The target is a nitroreductase from Actinomycetota; the sequence shown may be only one domain of it.

Target sequence: MNTNALVDRGAKLLNLAHRIILKVSGNRLLTNPFGMPVVELHTVGRKSGLPRSCYLTSPVHDSNRVVLVASKGGDDRNPDWYRNLQSNPDAELVIHGSRRKVHARTASADEKAELWPQIVAAYKGYANYQQRTDRDIPVVICEFRD

Starting binder, a minibinder of 80 residues: SEEAFEEQRKMVQLFSALFAIVDLSFLILYALLDDEKEKKKLEKLYKKIHDGLADAMMDYLDNNDGDSDDEEEKKKKKKQ

Modelled complex:
Amino acid sequence: MNTNALVDRGAKLLNLAHRIILKVSGNRLLTNPFGMPVVELHTVGRKSGLPRSCYLTSPVHDSNRVVLVASKGGDDRNPDWYRNLQSNPDAELVIHGSRRKVHARTASADEKAELWPQIVAAYKGYANYQQRTDRDIPVVICEFRD
Amino acid sequence: SEEAFEEQRKMVQLFSALFAIVDLSFLILYALLDDEKEKKKLEKLYKKIHDGLADAMMDYLDNNDGDSDDEEEKKKKKKQ
Repeated sequence: MNTNALVDRGAKLLNLAHRIILKVSGNRLLTNPFGMPVVELHTVGRKSGLPRSCYLTSPVHDSNRVVLVASKGGDDRNPDWYRNLQSNPDAELVIHGSRRKVHARTASADEKAELWPQIVAAYKGYANYQQRTDRDIPVVICEFRD
Repeated sequence: SEEAFEEQRKMVQLFSALFAIVDLSFLILYALLDDEKEKKKLEKLYKKIHDGLADAMMDYLDNNDGDSDDEEEKKKKKKQ
């Protein structure tokens, strides 16, 4: 059994457990446990030109795009992956076990305003991160290109 | 560096295991309780533990760059 098969089975079991907990609790206990997948992001290092990889989560995603939040825990500096995307917006990401090519762009102020309620609904901690900094935390829209 | 990315992977695996333990424990205990008042207490405890674990995972991932140019530079400076 290879590593991808083990990861896929674990994710399906966790999703099943969450659905059972939601049903048993009448949807009171989890806001949206299936809306924040772990994402593996592959960018080009802005200084080195080398492939760089990190894990993060996505609060909003669908068949067209994956939204990322460059919060860096409310630090005053943008995360490395965001700065890499500003330098080269063509990247790849893995979500739900599928490797996809994406083009990343920073959401406009209007787009962020429309997305922010959904982002906070997925994880309230994003509002806390924004409160910790004067930096306007970028919202990144990764549009699928494959 | 590759080491930093692998550390993130191990941490994601650890958090996933912890979420599974918390979820399974809740389901077992919830099934064993008959009293609605005790079930409500368990739901509140589960939410507190689950949300704390989610906060820990999010804080870790959001504050760790993984394989990055900046992390590699910090490594070089410490070796000098």

Both the structures and the binding outcomes below are computed from models of the target and binder together; none of them has been measured.

Problem. Trial 1 applies D59V + E72D to the starting design, which is the first incumbent. Asp59, in the binder's second helix, hydrogen-bonds to the target's Tyr129. Glu72, in the third helix, forms a salt bridge with the target's Arg52. Rate D59V + E72D as positive, negative, or null for affinity.

Solution. Null, most likely. Val59 only grazes the target's Tyr123 and Tyr129, while Asp72 keeps the salt bridge with Arg52. The shorter acid still carries the charge that Arg52 pairs with, which may be why little changes, and the hydrogen bond to Tyr129 seems to be worth little in the prediction. The starting design remains the incumbent.

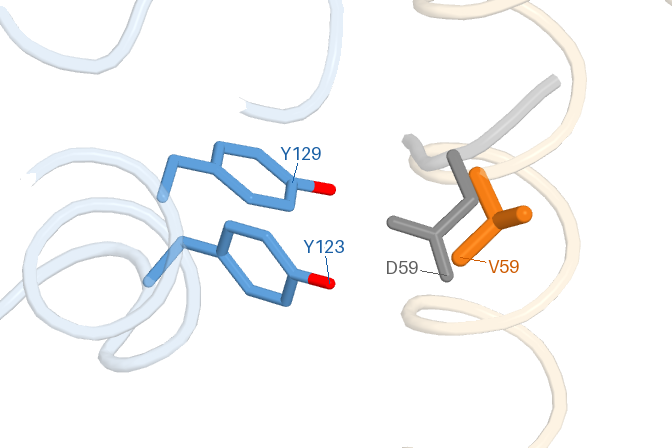
Close-up of D59V, with the old side chain in gray, the new one in orange and the target's Tyr123 and Tyr129 in blue. Dashes in these pictures mark polar contacts in a single prediction; the text counts only contacts that most of the models share.

Problem. Trial 2 makes a single mutation, D65E. Asp65 lies in the loop between the binder's second and third helices, where it forms a salt bridge with the target's Lys72 and packs against Asp80. For binding to the target, is the D65E variant an upgrade or a downgrade?

Solution. An upgrade, by prediction. Glu65 keeps the salt bridge with Lys72, packs on the target's Pro79 and hydrogen-bonds to the backbone of Asp80. The likely reason is length: the same charge on a longer side chain reaches more of the target. This comes despite the negative side chain of Asp80 nearby, and despite the loss of a few contacts in the second helix. D65E is carried forward as the new incumbent.

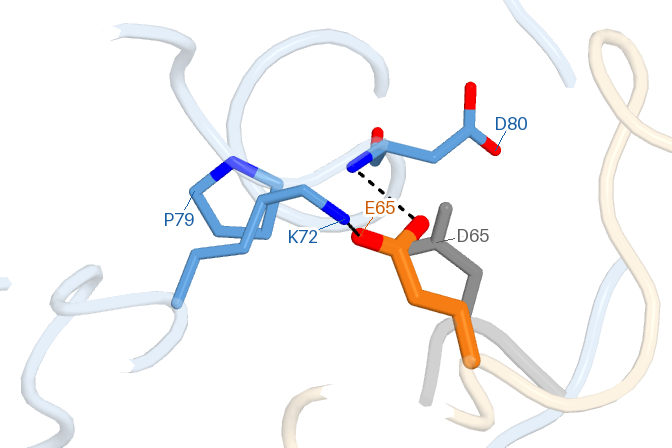
Close-up of D65E, with the target's Lys72, Pro79 and Asp80.

Problem. Trial 3 returns to the same loop position with E65F. Glu65 now holds the salt bridge with the target's Lys72, the packing on Pro79 and the hydrogen bond to the backbone of Asp80. Is the E65F variant worse at binding the target than the incumbent?

Solution. Yes, it is predicted to be worse. Phe65 packs on Lys72 and makes none of the other contacts. An aromatic ring cannot pair with the lysine's charge as an acid does, which probably accounts for the drop. The incumbent keeps Glu65.

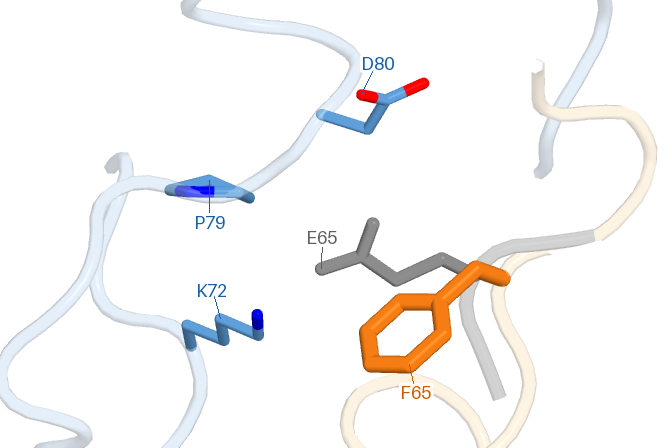
Close-up of E65F, with the target's Lys72, Pro79 and Asp80.

Problem. Trial 4 combines F26V + H50N. Phe26, in the first helix, packs on the target's Ile21 and Leu29. His50, in the second helix, packs on Leu30. Rate F26V + H50N as positive, negative, or null for affinity.

Solution. Null, most likely. Val26 is smaller and only brushes Leu29, while Asn50 packs on the target's Pro33. Elsewhere, the binder's Phe19 and Met57 now pack on the target's Phe34, and its Tyr46 and Asp55 lose contacts. The new packing may offset what the smaller side chain gives up. The incumbent is unchanged.

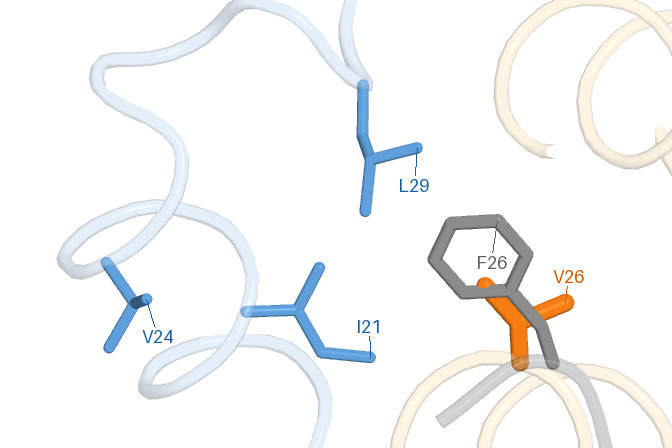
Close-up of F26V, with the target's Ile21, Val24 and Leu29.

Problem. Trial 5 combines F26I + D51N + E65K + D67L. Phe26 packs on the target's Ile21 and Leu29, and Asp51, in the second helix, just touches Lys124. In the loop, Glu65 makes the contacts described above, while Asp67 packs on Arg52 and Ser53, forms a salt bridge with Arg52, and shares a backbone-to-backbone hydrogen bond with Ser53. For binding to the target, is this variant an upgrade or a downgrade?

Solution. A downgrade, according to the prediction. Lys65 and Asn51 hold no steady contact, Leu67 merely touches Arg52, and Ile26 merely touches Leu29. The loop has probably lost the negative charges that suit Lys72 and Arg52, though four mutations together leave the blame shared. The incumbent stands.

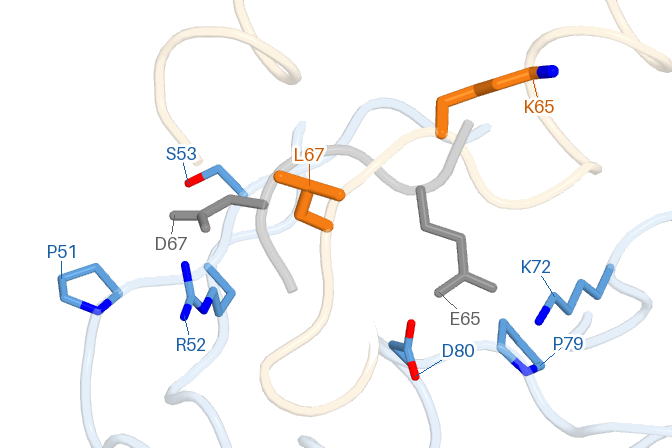
Close-up of E65K and D67L, with the target's Pro51, Arg52, Ser53, Lys72, Pro79 and Asp80.

Problem. Trial 6 is D23K alone. Asp23, in the first helix, packs on the target's Ala17 and Ile21 and hydrogen-bonds to His18. Is the D23K variant worse at binding the target than the incumbent?

Solution. No, it is predicted to be equivalent. Lys23 makes no steady contact, and the binder settles into a shifted pose. There the binder's Phe19 packs on the target's Pro33 and Phe34 instead of Leu14, and Phe26 lets go of Ile21 and Leu29. The new hydrophobic contacts may make up for the lost ones. The incumbent keeps Asp23.

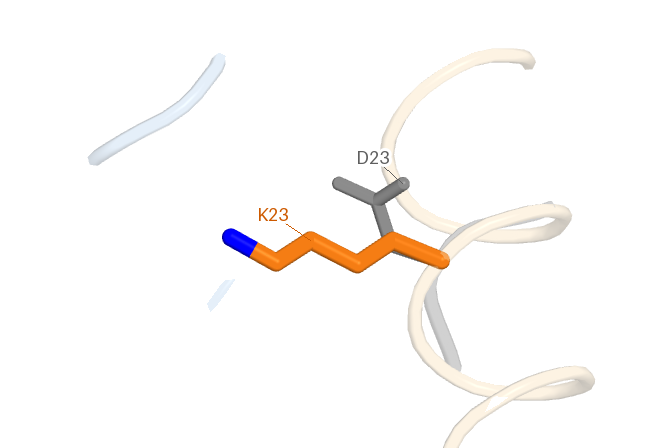
Close-up of D23K, with the old binder laid onto the new pose and no target residue close enough to be drawn.

Problem. Trial 7 combines S16Q + E43I + D62E + S68T. Ser16, in the first helix, has no steady contact. Glu43, in the second, forms a salt bridge with the target's Arg28 and packs on Leu29. Asp62, near that helix's end, packs on Lys72 and Gly73 and hydrogen-bonds to the backbone of Gly73. Ser68, in the loop, packs on Asp80. Rate the combination as positive, negative, or null for affinity.

Solution. Positive, most likely. Gln16 hydrogen-bonds to the backbone of the target's Val7 and packs on Gly10 and Leu14. Glu62 hydrogen-bonds to Ser71 and to the backbone of Lys72 and Gly73, and packs on Tyr129. Ile43 gives up the salt bridge but packs on Ser25 and Arg28, and Thr68 still packs on Asp80. The binder's Arg9 also picks up contacts with Thr3, Asn4 and Val7. Longer side chains at 16 and 62 plausibly help by reaching further, but no single mutation can be credited. All four join the incumbent.

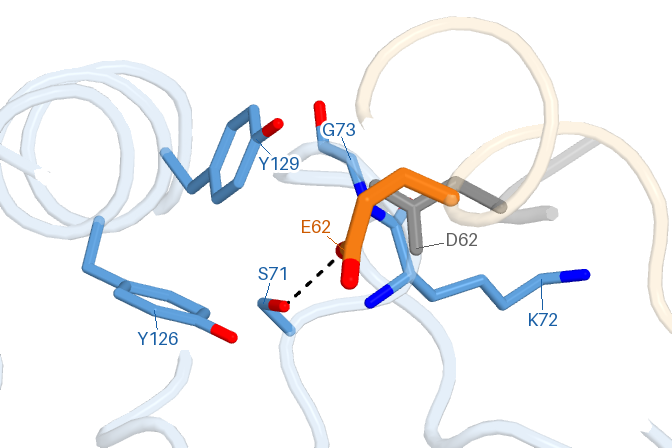
Close-up of D62E, with the target's Ser71, Lys72, Gly73, Tyr126 and Tyr129.

Problem. Trial 8 combines F19L + G66E + D67N + E73D. Phe19, in the first helix, packs on the target's Leu14. Gly66, in the loop, lightly touches Ser53 and Cys54. Asp67 packs on Arg52, with a salt bridge, and has its backbone hydrogen bond with Ser53. Glu73, in the third helix, forms a salt bridge with Lys47. For binding to the target, is this variant an upgrade or a downgrade?

Solution. A downgrade, and a large one by prediction. Leu19 still packs on Leu14, but Asn67 only grazes Arg52 and Asp80, and Asp73 touches nothing steadily. Glu66 hydrogen-bonds to the backbone of Asp80 and Trp81, yet Glu65 loses its own contacts with Pro79 and Asp80. Lost salt bridges and an extra negative charge beside Asp80 are the likely trouble, with no way to apportion it. The incumbent is kept.

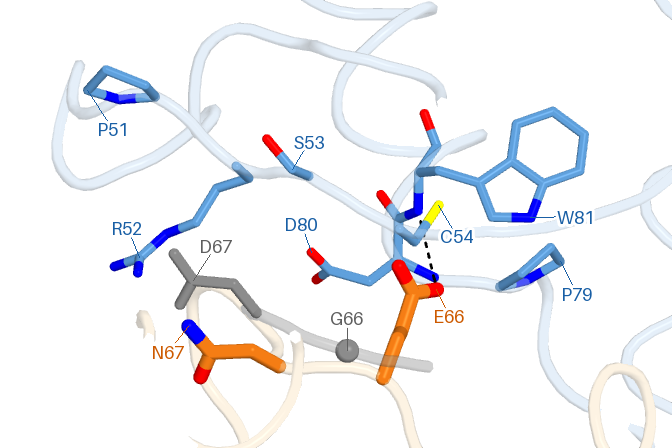
Close-up of D67N and G66E, with the target's Pro51, Arg52, Ser53, Cys54, Pro79, Asp80 and Trp81.

Problem. Trial 9 combines Y30W + I43Y. Tyr30, in the first helix, packs on the target's Val24 and hydrogen-bonds to its backbone. Ile43, in the second, packs on Ser25 and Arg28. Is the Y30W + I43Y variant worse at binding the target than the incumbent?

Solution. No, it is predicted to be equivalent. Trp30 has no steady contact and Tyr43 packs on Leu29. The binder's Glu36 loses its salt bridge with Arg28, and Phe19 gains packing on the target's Phe34. The contacts lean towards loss, so they do not explain the even result. The incumbent stays as it is.

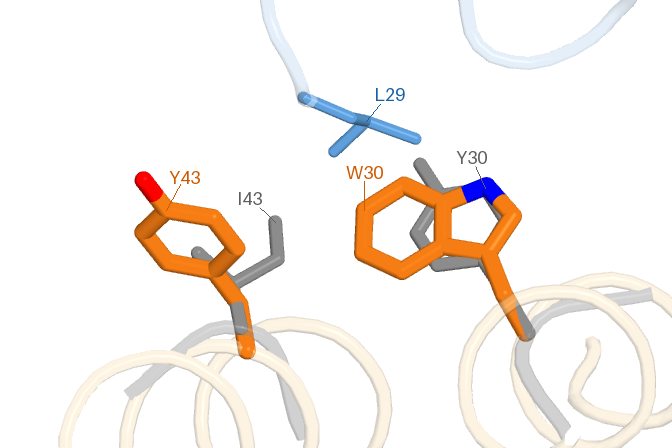
Close-up of I43Y and Y30W, with the old binder laid onto the new pose and the target's Leu29.

Problem. Trial 10 combines A54M + D70E. Ala54, in the second helix, has no steady contact. Asp70, in the third, forms salt bridges with the target's Arg46, Lys47 and Arg83, though it also sits near the like charge of Asp80. Rate A54M + D70E as positive, negative, or null for affinity.

Solution. Positive, most likely. Met54 packs on the target's Met36 and Tyr123. Glu70 loses the salt bridges and keeps only the uneasy closeness to Asp80. The larger hydrophobic side chain at 54 is the plausible source of the gain, but the pair was not separated. Both mutations enter the incumbent.

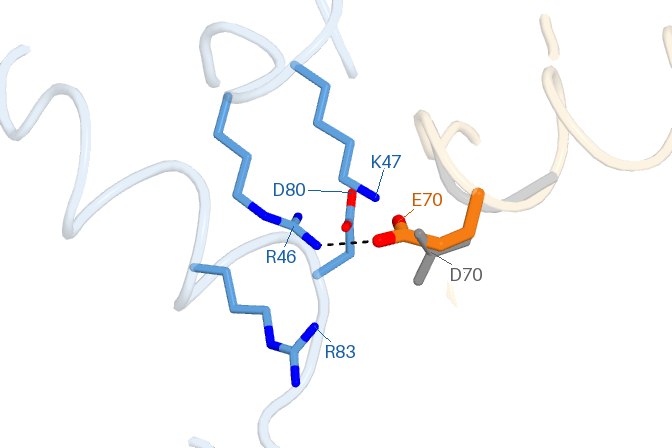
Close-up of D70E, with the target's Arg46, Lys47, Asp80 and Arg83.

Problem. Trial 11 combines R9K + E72D. Arg9, in the first helix, hydrogen-bonds to the target's Thr3, Asn4 and Tyr55 and packs on Thr3, Val7 and Tyr55. Glu72 holds its salt bridge with Arg52. For binding to the target, is the R9K + E72D variant an upgrade or a downgrade?

Solution. Neither; a sideways move, by prediction. Lys9 loses only the hydrogen bond to Tyr55, and Asp72 keeps the salt bridge. Each replacement preserves the charge and most of the contacts, which fits the flat result. The incumbent is not replaced.

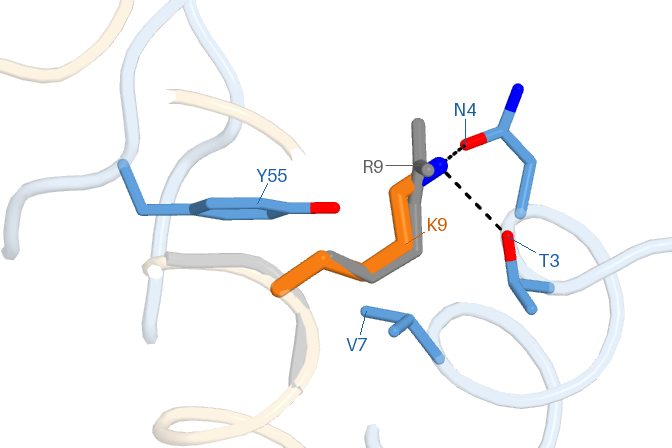
Close-up of R9K, with the target's Thr3, Asn4, Val7 and Tyr55.

Problem. Trial 12 combines Q16S + I43E + E62D + T68S. Gln16 hydrogen-bonds to the backbone of the target's Val7 and packs on Val7, Gly10 and Leu14. Ile43 packs on Ser25, Arg28 and Leu29. Glu62 hydrogen-bonds to Ser71 and to the backbone of Lys72 and Gly73, and packs on Tyr129. Thr68 packs on Asp80. Is this variant worse at binding the target than the incumbent?

Solution. Yes, it is predicted to be worse. Ser16 touches nothing steadily, and Asp62 loses Ser71 while gaining a hydrogen bond to Tyr129. Glu43 regains the salt bridge with Arg28, and Ser68 packs as before. Arg9 also lets go of Thr3, Asn4 and Val7. This mirrors trial 7, and shorter reach at 16 and 62 is again the likely reason, still shared among the four. The incumbent holds.

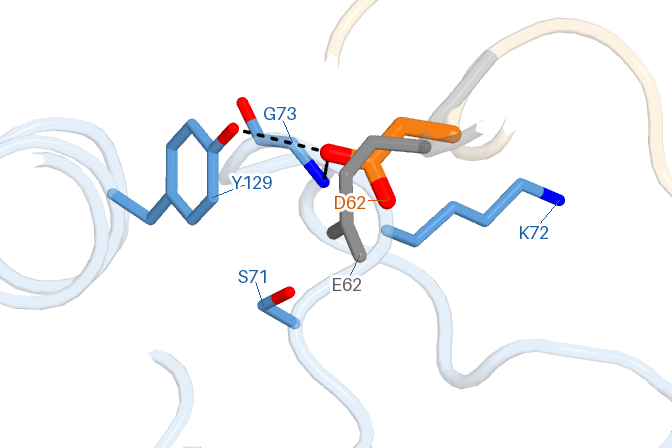
Close-up of E62D, with the target's Ser71, Lys72, Gly73 and Tyr129.

Problem. Trial 13 combines H50R + D67N + T68S + E70D. His50 barely meets the target's His18. Asp67 has its salt bridge with Arg52 and backbone hydrogen bond with Ser53, Thr68 packs on Asp80, and Glu70 sits near the like charge of Asp80. Rate the combination as positive, negative, or null for affinity.

Solution. Null, most likely. Arg50 packs on the target's Pro33 and Phe34 and hydrogen-bonds to the backbone of Pro33. Asn67 trades the salt bridge for hydrogen bonds to Arg52 and the backbone of Pro51, and keeps the one with Ser53. Asp70 forms salt bridges with Arg46, Lys47 and Arg83, and Ser68 still packs on Asp80. Against this, Arg9 loses Thr3, Asn4 and Val7. Gains and losses probably cancel. The incumbent is retained.

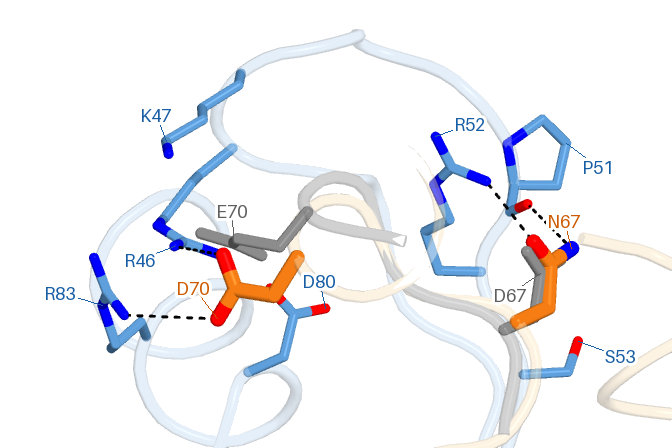
Close-up of D67N and E70D, with the target's Arg46, Lys47, Pro51, Arg52, Ser53, Asp80 and Arg83.

Problem. Trial 14 combines R9H + F26Y + E62Q + E65K. Arg9 reaches the target's Thr3, Asn4, Val7 and Tyr55, and Phe26 packs on Ile21. Glu62 hydrogen-bonds to Ser71 and the backbone of Lys72 and Gly73. Glu65 has its salt bridge with Lys72 and its contacts with Pro79 and Asp80. For binding to the target, is this variant an upgrade or a downgrade?

Solution. A downgrade, by prediction. The pose shifts. His9 keeps only Tyr55, Tyr26 packs on Leu29, and Gln62 holds essentially all its hydrogen bonds. Lys65 does no more than touch Cys54. Placing a positive charge where an acid had paired with Lys72 is a likely cause, though not an isolated one. The incumbent remains.

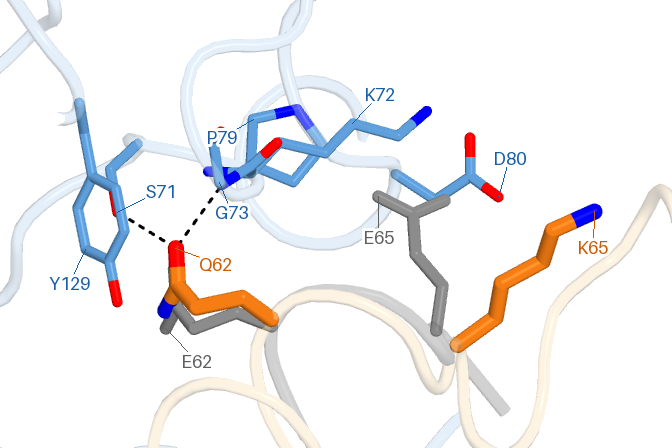
Close-up of E62Q and E65K, with the target's Ser71, Lys72, Gly73, Pro79, Asp80 and Tyr129.

Problem. Trial 15 combines Q13E + D23S + G66I + D67V. Gln13, in the first helix, hydrogen-bonds to the backbone of the target's Thr3 and packs on Val7. Asp23 packs on Ala17 and Ile21 and hydrogen-bonds to His18. Gly66 lightly touches Ser53, and Asp67 has its contacts with Arg52 and Ser53. Is this variant worse at binding the target than the incumbent?

Solution. Yes, it is predicted to be worse. Glu13 keeps the packing but not the hydrogen bond, Ser23 makes only faint contacts, and Ile66 packs on Cys54. Val67 has no steady contact at all. A hydrophobic side chain cannot answer the charge of Arg52, which may be much of the loss, but the four are not separated. The incumbent survives.

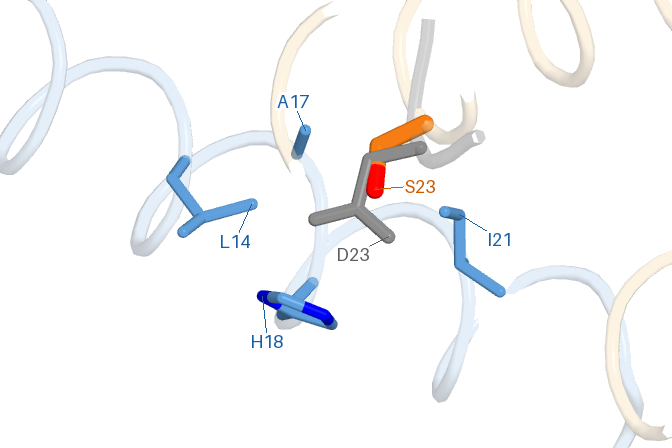
Close-up of D23S, with the target's Leu14, Ala17, His18 and Ile21.

Problem. Trial 16 combines F5Y + E6K + K47R + E62R. Phe5, near the start of the first helix, packs on the target's Glu40, Ser53, Cys54 and Tyr55. Glu6 slightly touches Thr3, and the binder's Lys47, in the second helix, slightly touches Thr31. Glu62 has its hydrogen bonds around Ser71 to Gly73. Rate the combination as positive, negative, or null for affinity.

Solution. Negative, most likely. Tyr5 loses Glu40, and Lys6 touches nothing steadily. Arg47 does gain, with hydrogen bonds to Thr31 and the backbone of Leu29 and packing on Pro33. Arg62, however, only packs on Gly73 and lies near the like charge of the target's Arg132. That reversed charge is the likeliest fault, without proof. The incumbent is unaltered.

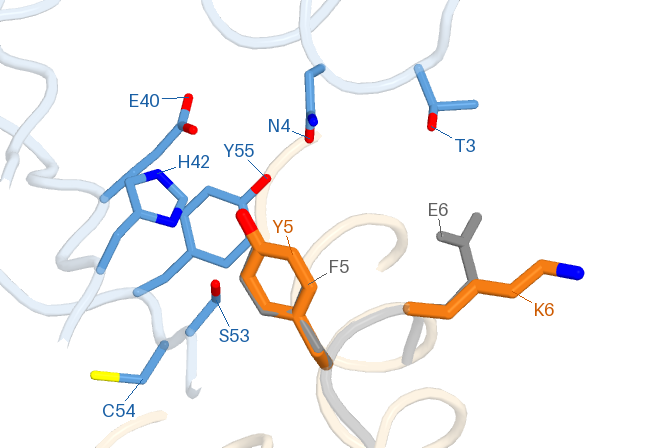
Close-up of F5Y and E6K, with the target's Thr3, Asn4, Glu40, His42, Ser53, Cys54 and Tyr55.

Problem. Trial 17 combines E36Q + M57L. Glu36, at the start of the second helix, forms a salt bridge with the target's Arg28. Met57, further along, packs on Val38. For binding to the target, is the E36Q + M57L variant an upgrade or a downgrade?

Solution. Neither; a sideways move, by prediction. Gln36 has no steady contact, and Leu57 lightly touches Val38 and Thr57. Gln36 is neutral, so the salt bridge is gone, yet the prediction hardly notices; that contact seems to count for little here. The incumbent carries on.

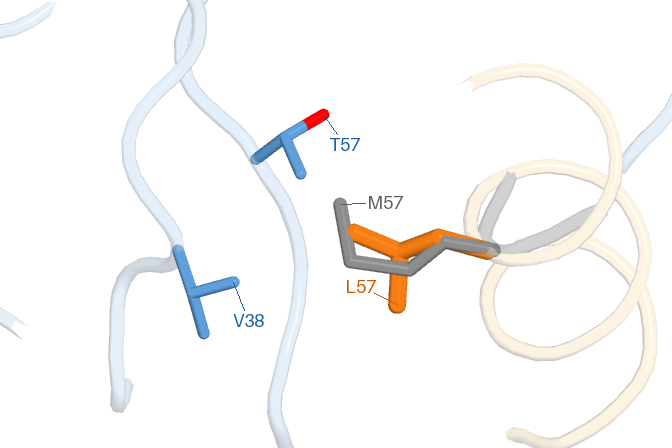
Close-up of M57L, with the target's Val38 and Thr57.

Problem. Trial 18 combines E62D + E70D. Glu62 hydrogen-bonds to the target's Ser71 and to the backbone of Lys72 and Gly73, and packs on Tyr129. Glu70 lies near the like charge of Asp80. Is the E62D + E70D variant worse at binding the target than the incumbent?

Solution. Yes, it is predicted to be worse. Asp62 loses Ser71 and the backbone of Lys72, though it hydrogen-bonds to Tyr129. Asp70 gains salt bridges with Arg46, Lys47 and Arg83, which evidently do not rescue the design. Since E70D also appears in the null trial 13, suspicion falls on the shorter acid at 62. The incumbent is not displaced.

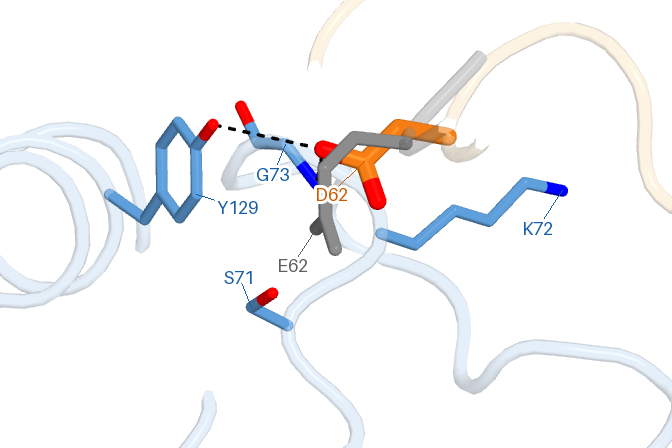
Close-up of E62D, with the target's Ser71, Lys72, Gly73 and Tyr129.

The best design overall is therefore the one reached in trial 10, predicted to bind far better than the start. It carries S16Q + E43I + A54M + D62E + D65E + S68T + D70E.

Final binder: SEEAFEEQRKMVQLFQALFAIVDLSFLILYALLDDEKEKKKLIKLYKKIHDGLMDAMMDYLENNEGDTDEEEEKKKKKKQ

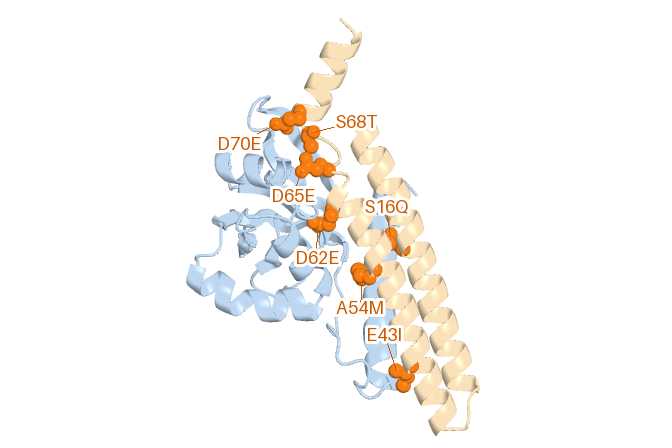
The whole final complex, with the target in pale blue, the binder in pale orange and the side chains that differ from the start as orange spheres.

What the predictions favor for this target is an acidic loop region beside a hydrophobic helical face. Position 65 gives the clearest lesson, because single mutations test it: glutamate beats both aspartate and phenylalanine opposite the target's Lys72, and lysine appears only in losing combinations. Position 62 also favors glutamate, which reaches Ser71 through Gly73; aspartate, glutamine and arginine there all come with losses, though always in company. Position 67 wants a polar side chain that can hold Arg52 and Ser53. Aspartate does so, asparagine gives mixed results, and leucine and valine appear only in losing sets.

Along the helices, Phe5, Val12, Met58 and Leu61 pack around the target's Tyr55, Val38 and Met36, and hydrophobic side chains suit them, although only Phe5 was varied, and not alone. Methionine at 54 and glutamine at 16 are favored with the same caution. Position 9 tolerates lysine in place of arginine, and position 72 accepts either acid. Positions 23, 36 and 50 look forgiving, since a contact lost there can cost little. The things to avoid are positive charge at 62 or 65, hydrophobic side chains at 67, and trust in salt bridges by number alone: those of Asp70 never bring a predicted gain.